Researcher: Which surface of the target, a TadE-like domain-containing protein, does this 71-residue minibinder cover?

Target: MVVPFFLLLLYGIVEFGRYVYTVQVLNNAAREGARYAIVHGAESGTSSGPMPGGTEISDDPTGENVKDAVRKYAVGVLNPIIFPAQTCPSSPANPCWVTSNQRGDTVTVVAQTTFTLLLPLPVPAITVEGSSTLVVNH

Starting binder: MKKKTRKLVVKTAKKLIKYLKLLKKALKKLEDDDDDDDRVKPAKKLQKADKKLKAEIKKALKAVIKEEEED

In silico complex, binder last:
């Protein structure tokens, strides 16, 4: 029974737990961003995303308020949140509205972060991703 | 293993276990949709604990490596 082996095993469990937390917090944060987006559609008073028809511009056409909601809930991670561009019907975007922010249309939020170990071991950094797709309600 | 190094390793193991309890609490709070402030508090405790834990693990690992080099 070797004390250093037990310490390494326990450390490994801690790092696995940190990985699981990072995945779950990103998925949760992406969902909260999508929840923000679905109540800030074209019929809301504080619209985010592309308006239907293309002539009216929302208060937040690129969804920066959606990203802020994601960052608010993505706490407890070491590295910054990244919003990779998604393939959308009109152009790469994140958040991605399939057509517009009109009620009944879908929005997808994707958030990433780099997961790094507590110890500076020579292992590759891992990109962790969370995502959520919801239907605009307002 | 020297008694001093063994005590340091045991201390670090106890802190790792305490950190796992914080992780469990933080994971449980993520499942609670009604509680915005209660999600943030455990996550901030994890952030603070990460720095302390890193320092403790480095110290314990350094001591273990030093003993192996002397053998």
């Amino acid at each position: 029974m070797v004390v250093p082996f037990f310490l390494l095993l326990l450390y490994g469990i801690v790092e696995f737990g940190r990985y699981v937390y990072t995945v779950q917090v990103l998925n949760n944060a992406a969902r909260e961003g999508a929840r923000y987006a679905i109540v800030h559609g074209a019929e809301s008073g504080t619209s985010s995303g592309p308006m239907p028809g293309g002539t009216e511009i929302s208060d937040d056409p690129t969804g920066e308020n959606v990203k802020d909601a994601v960052r608010k809930y993505a706490v407890g991670v070491l590295n910054p949140i990244i919003f990779p561009a998604q393939t959308c019907p009109s152009s790469p975007a994140n958040p991605c509205w399939v057509t517009s922010n009109q009620r009944g249309d879908t929005v997808t939020v994707v958030a990433q972060t780099t997961f790094t170990l507590l110890l500076p071991l020579p292992v590759p950094a891992i990109t962790v991703e969370g995502s959520s797709t919801l239907v605009v309600n307002h | 293993m020297k008694k001093k190094t063994r005590k340091l390793v045991v201390k670090t193991a106890k802190k790792l276990i305490k950190y796992l309890k914080l992780l469990k609490k933080a994971l449980k709070k993520l499942e609670d949709d009604d509680d915005d402030d209660d999600r943030v508090k455990p996550a901030k405790k994890l952030q603070k604990a990460d720095k302390k834990l890193k320092a403790e693990i480095k110290k314990a690992l350094k001591a273990v490596i030093k003993e192996e080099e002397e053998d």

Modeller: Its two helices cover a largely hydrophobic helical stretch from the target's Val3 to Val25, a polar patch around Asn28, Glu32 and Arg35, and loops bearing Val75 and Leu118. All structures and binding outcomes here are predictions, with no affinity measurements behind them. Mutated residues are the binder's, their partners are the target's, and the baseline is the best design so far.

Researcher: Val9 rests on Val3 and Leu7, Leu27 on Tyr21 and Gln24, and Lys54 on Leu118, while Lys58 grazes Leu119. What do V9I, L27W, K54R and K58S do to the interaction?

Modeller: Nothing notable; it is predicted to hold. Ile9 keeps the same partners, Trp27 adds Val20, and Ser58 has no steady contact. Arg54 hydrogen-bonds to Leu117's backbone but approaches the like-charged Arg18, so gains and costs may cancel.

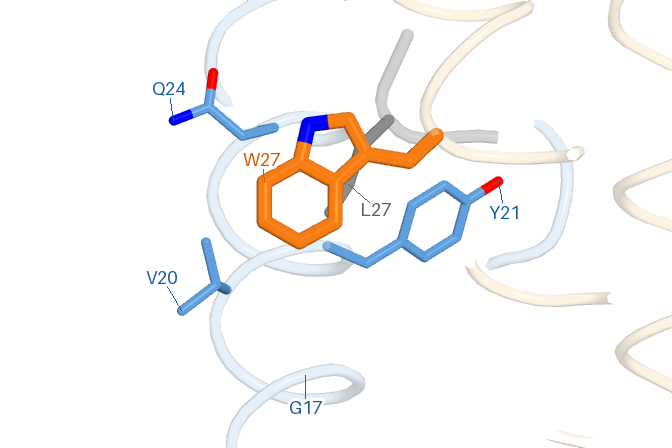
L27W beside target Val20, Tyr21 and Gln24, with the old side chain gray, the new one orange and target residues blue. Throughout, dashed lines are the polar contacts of just the one model drawn; a bond that most other predictions lack is treated as absent in the text.

Researcher: Leu30 lies against Tyr21, Gln24, Val25 and Asn28. Might L30I bind more poorly?

Modeller: No; predicted binding is similar. Isoleucine meets the same residues, probably because it is equally large and hydrophobic.

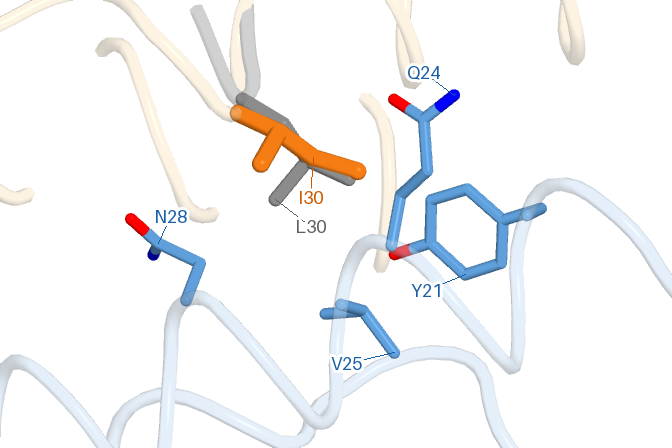
L30I with target Tyr21, Gln24, Val25 and Asn28.

Researcher: Arg6 has no steady partner, Leu30 fills that same site, and Ala43 touches Val75. How does R6H, L30F, A43I compare with the baseline?

Modeller: It is predicted to bind far worse, with no reliable pose from which to read contacts. Larger side chains at 30 and 43 may crowd the interface, though neither is tested alone.

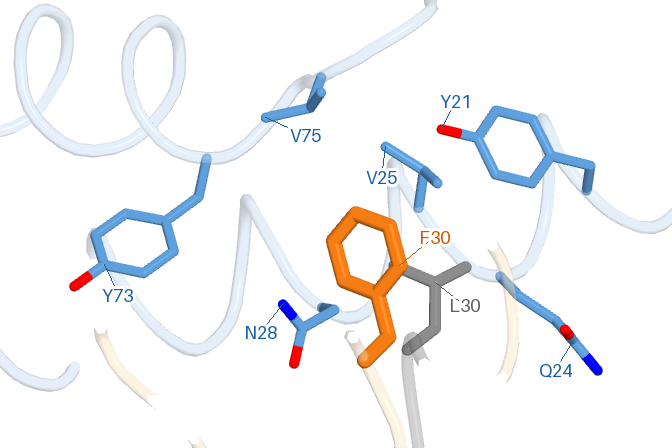
L30F with target Tyr21, Val25, Asn28 and Tyr73.

Researcher: Leu23 covers Gly17 and Tyr21, Ala26 and Leu46 also meet Tyr21, and Leu61 brushes Leu119. Say what L23A, A26M, L46A and L61T do.

Modeller: They greatly loosen the modelled interaction, leaving the placement uncertain. Trimming both leucines plausibly strips hydrophobic cover from Tyr21's ring.

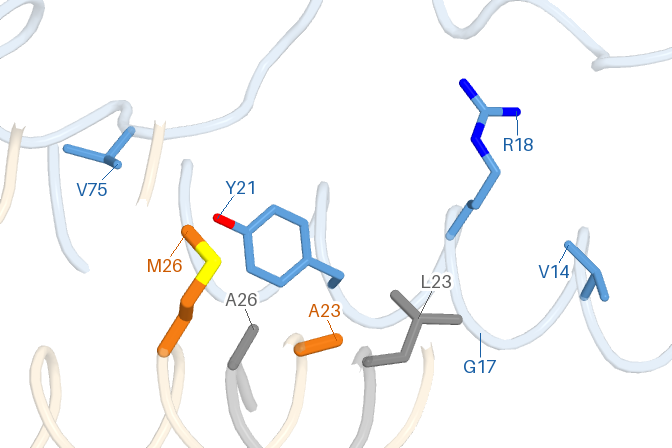
L23A and A26M near target Gly17 and Tyr21.

Researcher: Val9 contacts Val3 and Leu7; Leu23, Gly17 and Tyr21; Ala43, Val75; and Leu53, Leu118. Might V9F, L23H, A43H and L53W weaken binding?

Modeller: Yes, much poorer binding is expected, and no dependable arrangement emerges. Rigid rings may fit badly where aliphatic side chains sat, especially over Gly17, where the target offers mostly backbone.

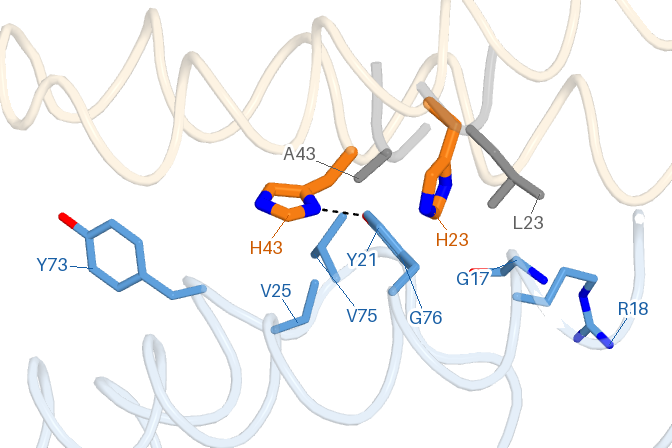
A43H and L23H near target Gly17, Tyr21 and Val75.

Researcher: Tyr19 lies on Val14 and Arg18. Arg39 hydrogen-bonds to Asn28, pairs with Glu32, touches Tyr73 and sits near Arg35. Following Y19F and R39E, plus R6Y at a non-contacting position, how does binding compare?

Modeller: It is predicted to be worse than the baseline's. The pose is uncertain, but glutamate at 39 could turn attraction to Glu32 into repulsion.

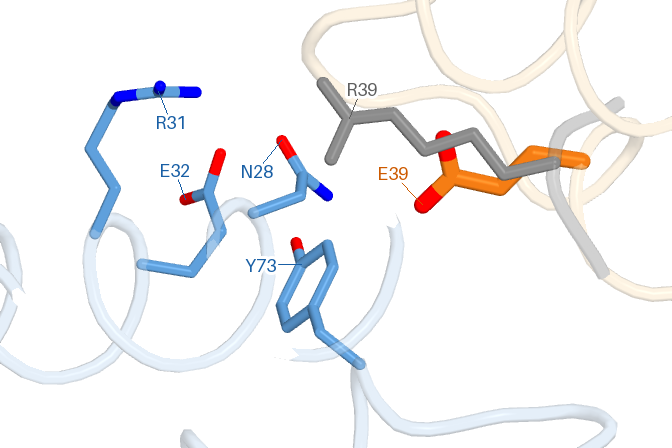
R39E with target Asn28, Arg31, Glu32 and Tyr73.

Researcher: Leu16 touches Leu10, Tyr11 and Val14, and Asp50 touches Leu118. Leu27 still meets Tyr21 and Gln24, and Arg39 the polar patch. What do L16D, L27F, R39Y and D50E do?

Modeller: They loosen the predicted interaction, and the binder has no clear placement. Asp16 is one suspect, since burying a charge against hydrophobic residues means giving up its water.

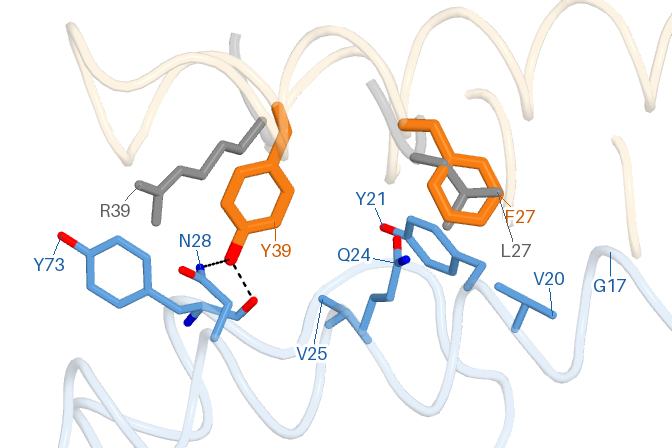
R39Y and L27F near target Tyr21, Gln24, Asn28 and Tyr73.

Researcher: Take Leu30, beside Tyr21 and Asn28, and Ala43, on Val75. Might L30I with A43G bind more poorly?

Modeller: No; it should bind better, by prediction, and becomes the baseline. Ile30 adds a backbone hydrogen bond to Asn28, while Gly43 only skims Tyr21, Val75 and Gly76. The binder's Val40 now reaches Tyr73, and its Asp50 reaches Leu78. Since L30I alone changed little, glycine probably makes the difference, perhaps letting the second helix settle closer to the target loop.

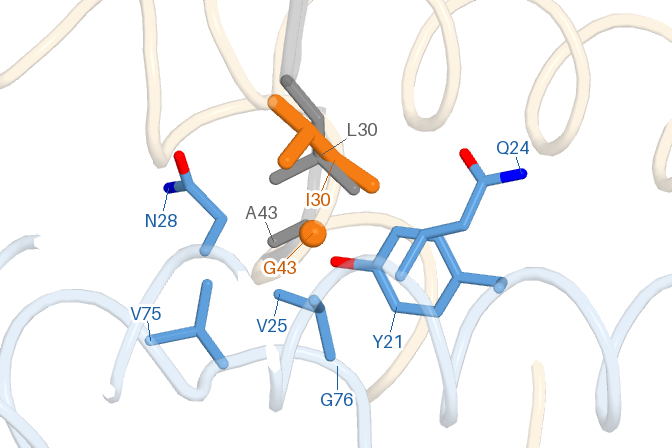
L30I and A43G with target Tyr21, Asn28, Val75 and Gly76.

Researcher: Glu68 only just reaches the target's Met1. How does the E68N mutant compare?

Modeller: It is expected to bind comparably, so the baseline stays. Asn68 has no lasting contact, suggesting the original one matters little.

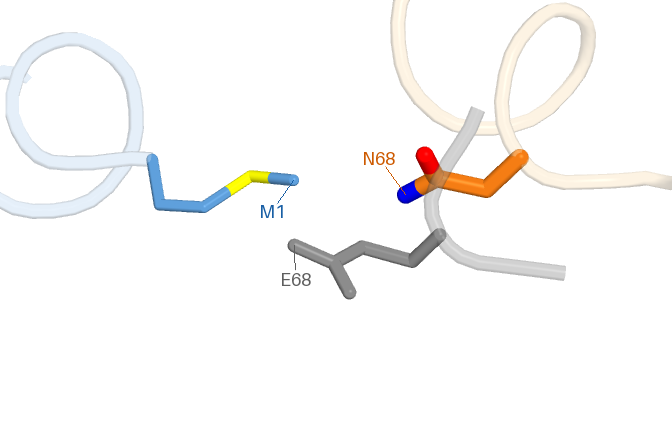
E68N near target Met1.

Researcher: Gly43 skims Tyr21, Val75 and Gly76, Lys44 leans on Val75, and Glu68 grazes Met1. Say what G43N, K44S and E68Y do.

Modeller: They sharply loosen the predicted interaction, with no trustworthy pose. Every mutant so far with something larger than alanine at 43 fares badly, hinting at limited room, though each carries other mutations.

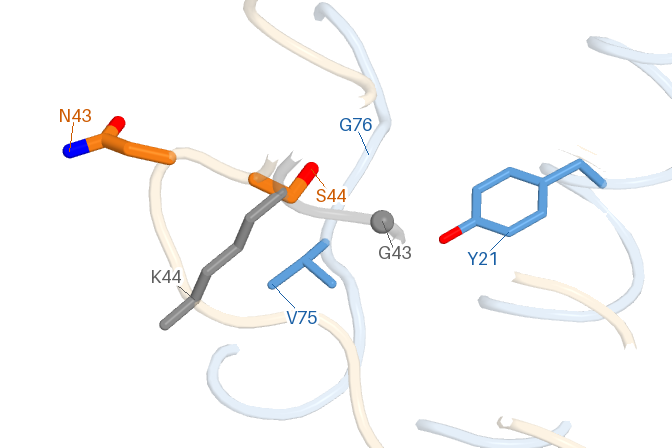
G43N and K44S, overlaid on the earlier design's pose, near target Tyr21, Val75 and Gly76.

Researcher: Val64, late in the second helix, has no steady partner. Might V64I bind more poorly?

Modeller: No; better binding is predicted, and it joins the baseline. Ile64 packs against Pro4, so one extra carbon apparently bridges the gap to that nonpolar ring.

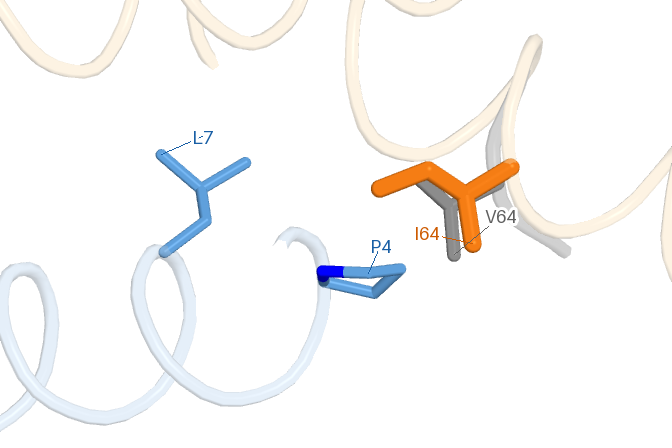
V64I with target Pro4 and Leu7.

Researcher: Leu23 sits on Gly17 and Tyr21, Leu46 on Tyr21, Leu61 now on Leu119, and Ile64 on Pro4. How does L23N, L46H, L61E, I64L compare?

Modeller: Its computed binding is far worse, and its position is unresolved. Replacing three leucines with polar or charged residues probably spoils hydrophobic packing, but their shares cannot be separated.

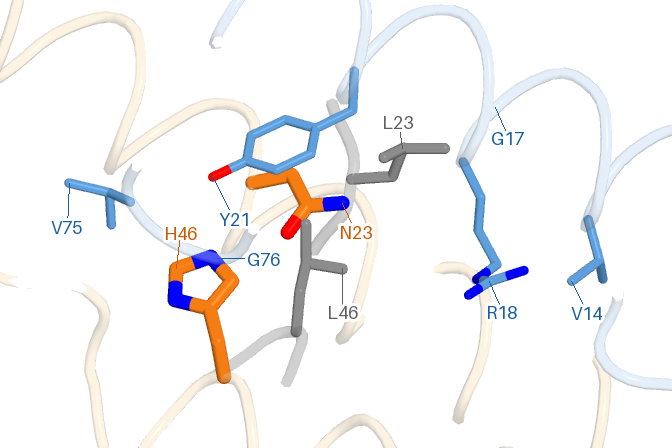
L23N and L46H near target Gly17, Tyr21 and Val75.

Researcher: Ile57 nestles against Tyr11 and Leu119. What does I57F do to the interaction?

Modeller: It loosens it in the model. Phe57 keeps those partners and adds Leu7, but the binder's Met1, Ile17 and Asp36 lose Pro4, Leu10 and Lys72, respectively. With these neighbours, the ring may shift the binder as it makes room.

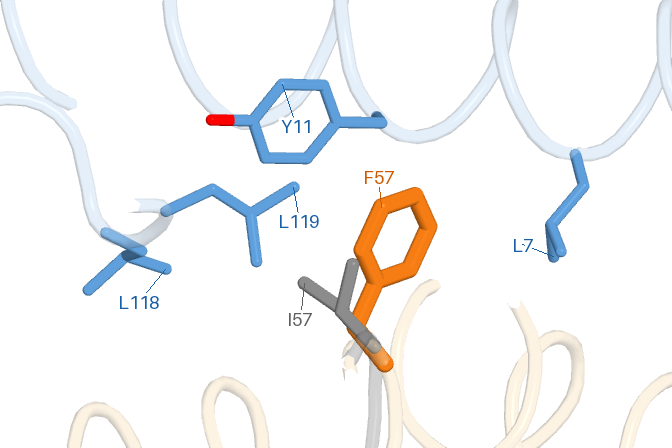
I57F with target Leu7, Tyr11 and Leu119.

Researcher: Tyr19 covers Val14 and Arg18, Leu46 meets Tyr21, and Ile57 meets Tyr11 and Leu119. Might Y19K, L46W and I57Q impair binding?

Modeller: Yes, far poorer binding is expected. Without a credible pose the causes are guesses: Lys19 may repel Arg18, Trp46 may crowd Tyr21, and Gln57 puts an amide in a hydrophobic site.

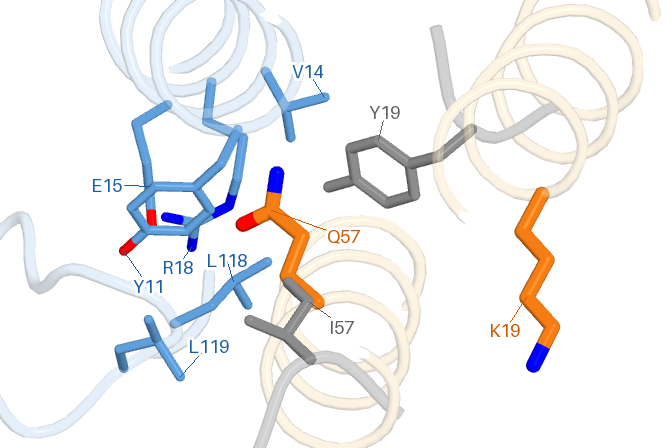
I57Q and Y19K, overlaid on the earlier design's pose, near target Tyr11, Val14, Arg18 and Leu119.

Researcher: Leu27 contacts Tyr21 and Gln24. Following L27Q, how does the binder compare?

Modeller: Predicted binding is comparable, and leucine stays. Gln27 still touches Tyr21 and hydrogen-bonds to Gln24, so this partly polar site seems to accept either chemistry.

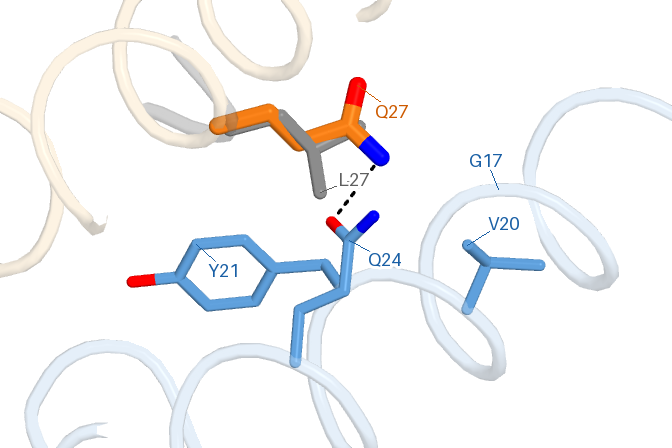
L27Q with target Tyr21 and Gln24.

Researcher: Asp36 forms a salt bridge with Lys72 and a hydrogen bond with Tyr73. Arg39 pairs with Glu32 and touches Tyr73. Lys58 grazes Leu119 and Pro120, and Leu61 rests on Leu119. Say what D36P, R39I, K58I and L61F do.

Modeller: They tighten the predicted interaction, and all enter the baseline. Pro36 packs against Glu32 and Tyr73, Ile39 against Tyr73, Ile58 against Pro120, and Phe61 against Leu7, Leu8 and Leu119. The binder's Asp37 takes over the bonds to Lys72 and Tyr73. Added hydrophobic packing may outweigh the lost Glu32 salt bridge, though no single mutation can be credited.

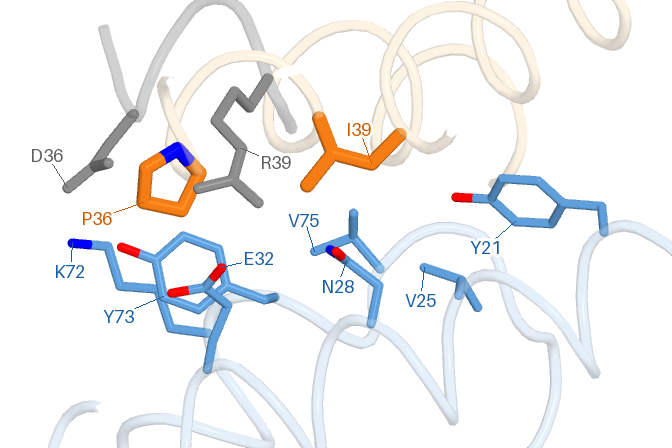
R39I and D36P with target Glu32, Lys72 and Tyr73.

Researcher: Leu27 still lies on Tyr21 and Gln24. Might L27I bind more poorly?

Modeller: No; similar binding is expected. Ile27 keeps only Tyr21, and the binder's Gly43 loses a backbone hydrogen bond to Gly76. Neither loss appears decisive, and the baseline stands.

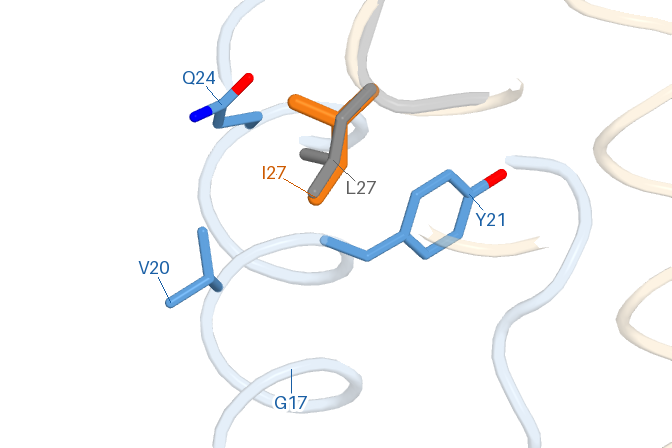
L27I near target Val20, Tyr21 and Gln24.

Researcher: Leu16 touches Leu10, Tyr11 and Val14; Ile57 touches Tyr11, Leu118 and Leu119; Asp71 has no steady contact. How does L16A, I57F, D71S compare?

Modeller: It is predicted to bind better and becomes the baseline. Ala16 keeps only Leu10, Phe57 lies on Leu7, Tyr11 and Val14, and Ser71 stays free. I57F alone fared worse earlier, so shrinking residue 16 may open space for the ring at Tyr11 and Val14. The baseline has also changed since then, so that remains an inference.

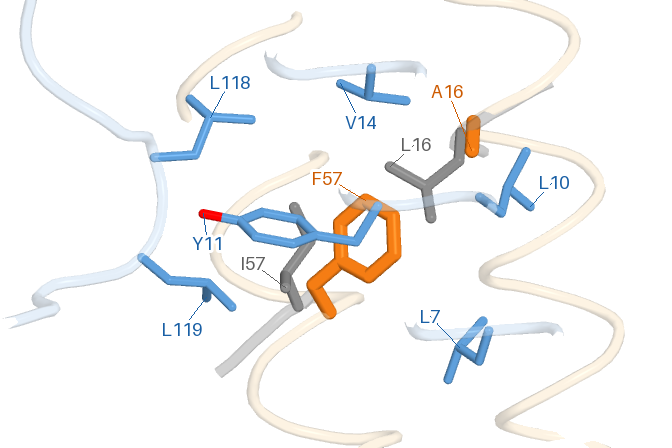
I57F and L16A with target Leu7, Leu10, Tyr11 and Val14.

Researcher: Lys2 has no regular partner, Leu27 now touches Val20, Tyr21 and Gln24, and Gln47 brushes Gly76 and Val77. What do K2S, L27I and Q47E do?

Modeller: Nothing notable; the modelled interaction holds, and none is kept. Ser2 remains free, Ile27 retains just Tyr21, and Glu47 hydrogen-bonds to Gly76's backbone, perhaps offsetting the lost packing.

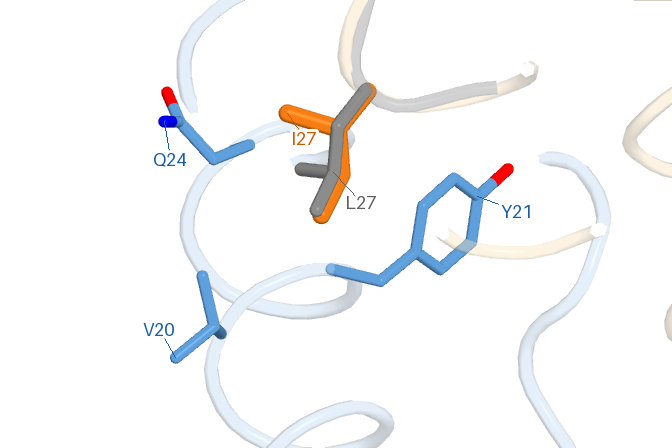
L27I near target Val20, Tyr21 and Gln24.

Researcher: Which design comes out best overall?

Modeller: The one carrying L16A, L30I, D36P, R39I, A43G, I57F, K58I, L61F, V64I and D71S. It is predicted to bind far better than the start, with a confidently modelled interface.

Final binder: MKKKTRKLVVKTAKKAIKYLKLLKKALKKIEDDDDPDDIVKPGKKLQKADKKLKAEFIKAFKAIIKEEEES

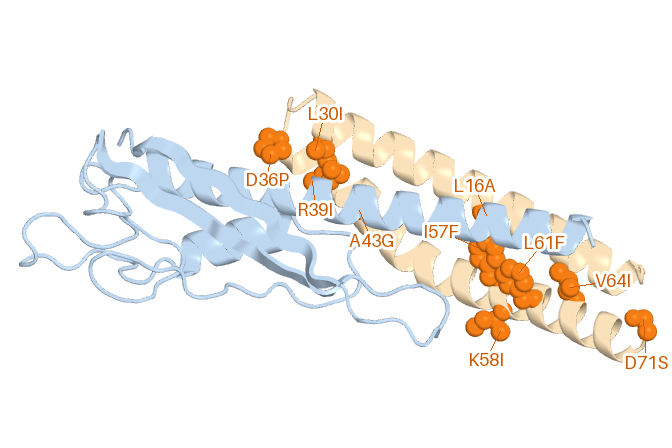
The final complex, with the target pale blue, the binder pale orange and side chains that differ from the start as orange spheres.

Researcher: What does this target want from a binder?

Modeller: The predictions favor extended hydrophobic cover. Binder Leu23, Ala26, Ile30 and Leu46 surround the target's Tyr21, while Phe57 and Phe61 cover Leu7 and Tyr11, and Ile64 reaches Pro4. Phe57 is favored only in the design that also has Ala16. Glycine suits position 43, beside the Val75 loop, and nonpolar Pro36, Ile39 and Val40 suit the area around Tyr73 and Val75.

Binder aspartates supply salt bridges: Asp33 with Arg31 and Arg35, Asp37 with Lys72, and Asp50 with Arg18. Position 27 tolerates varied side chains.

The predictions argue against bulk at 43, replacing the leucines at 23 and 46, negative charge at 39, and polar or charged residues at 16, 57 and 61. Those cautions come from combined mutations, so they are less certain for any one position.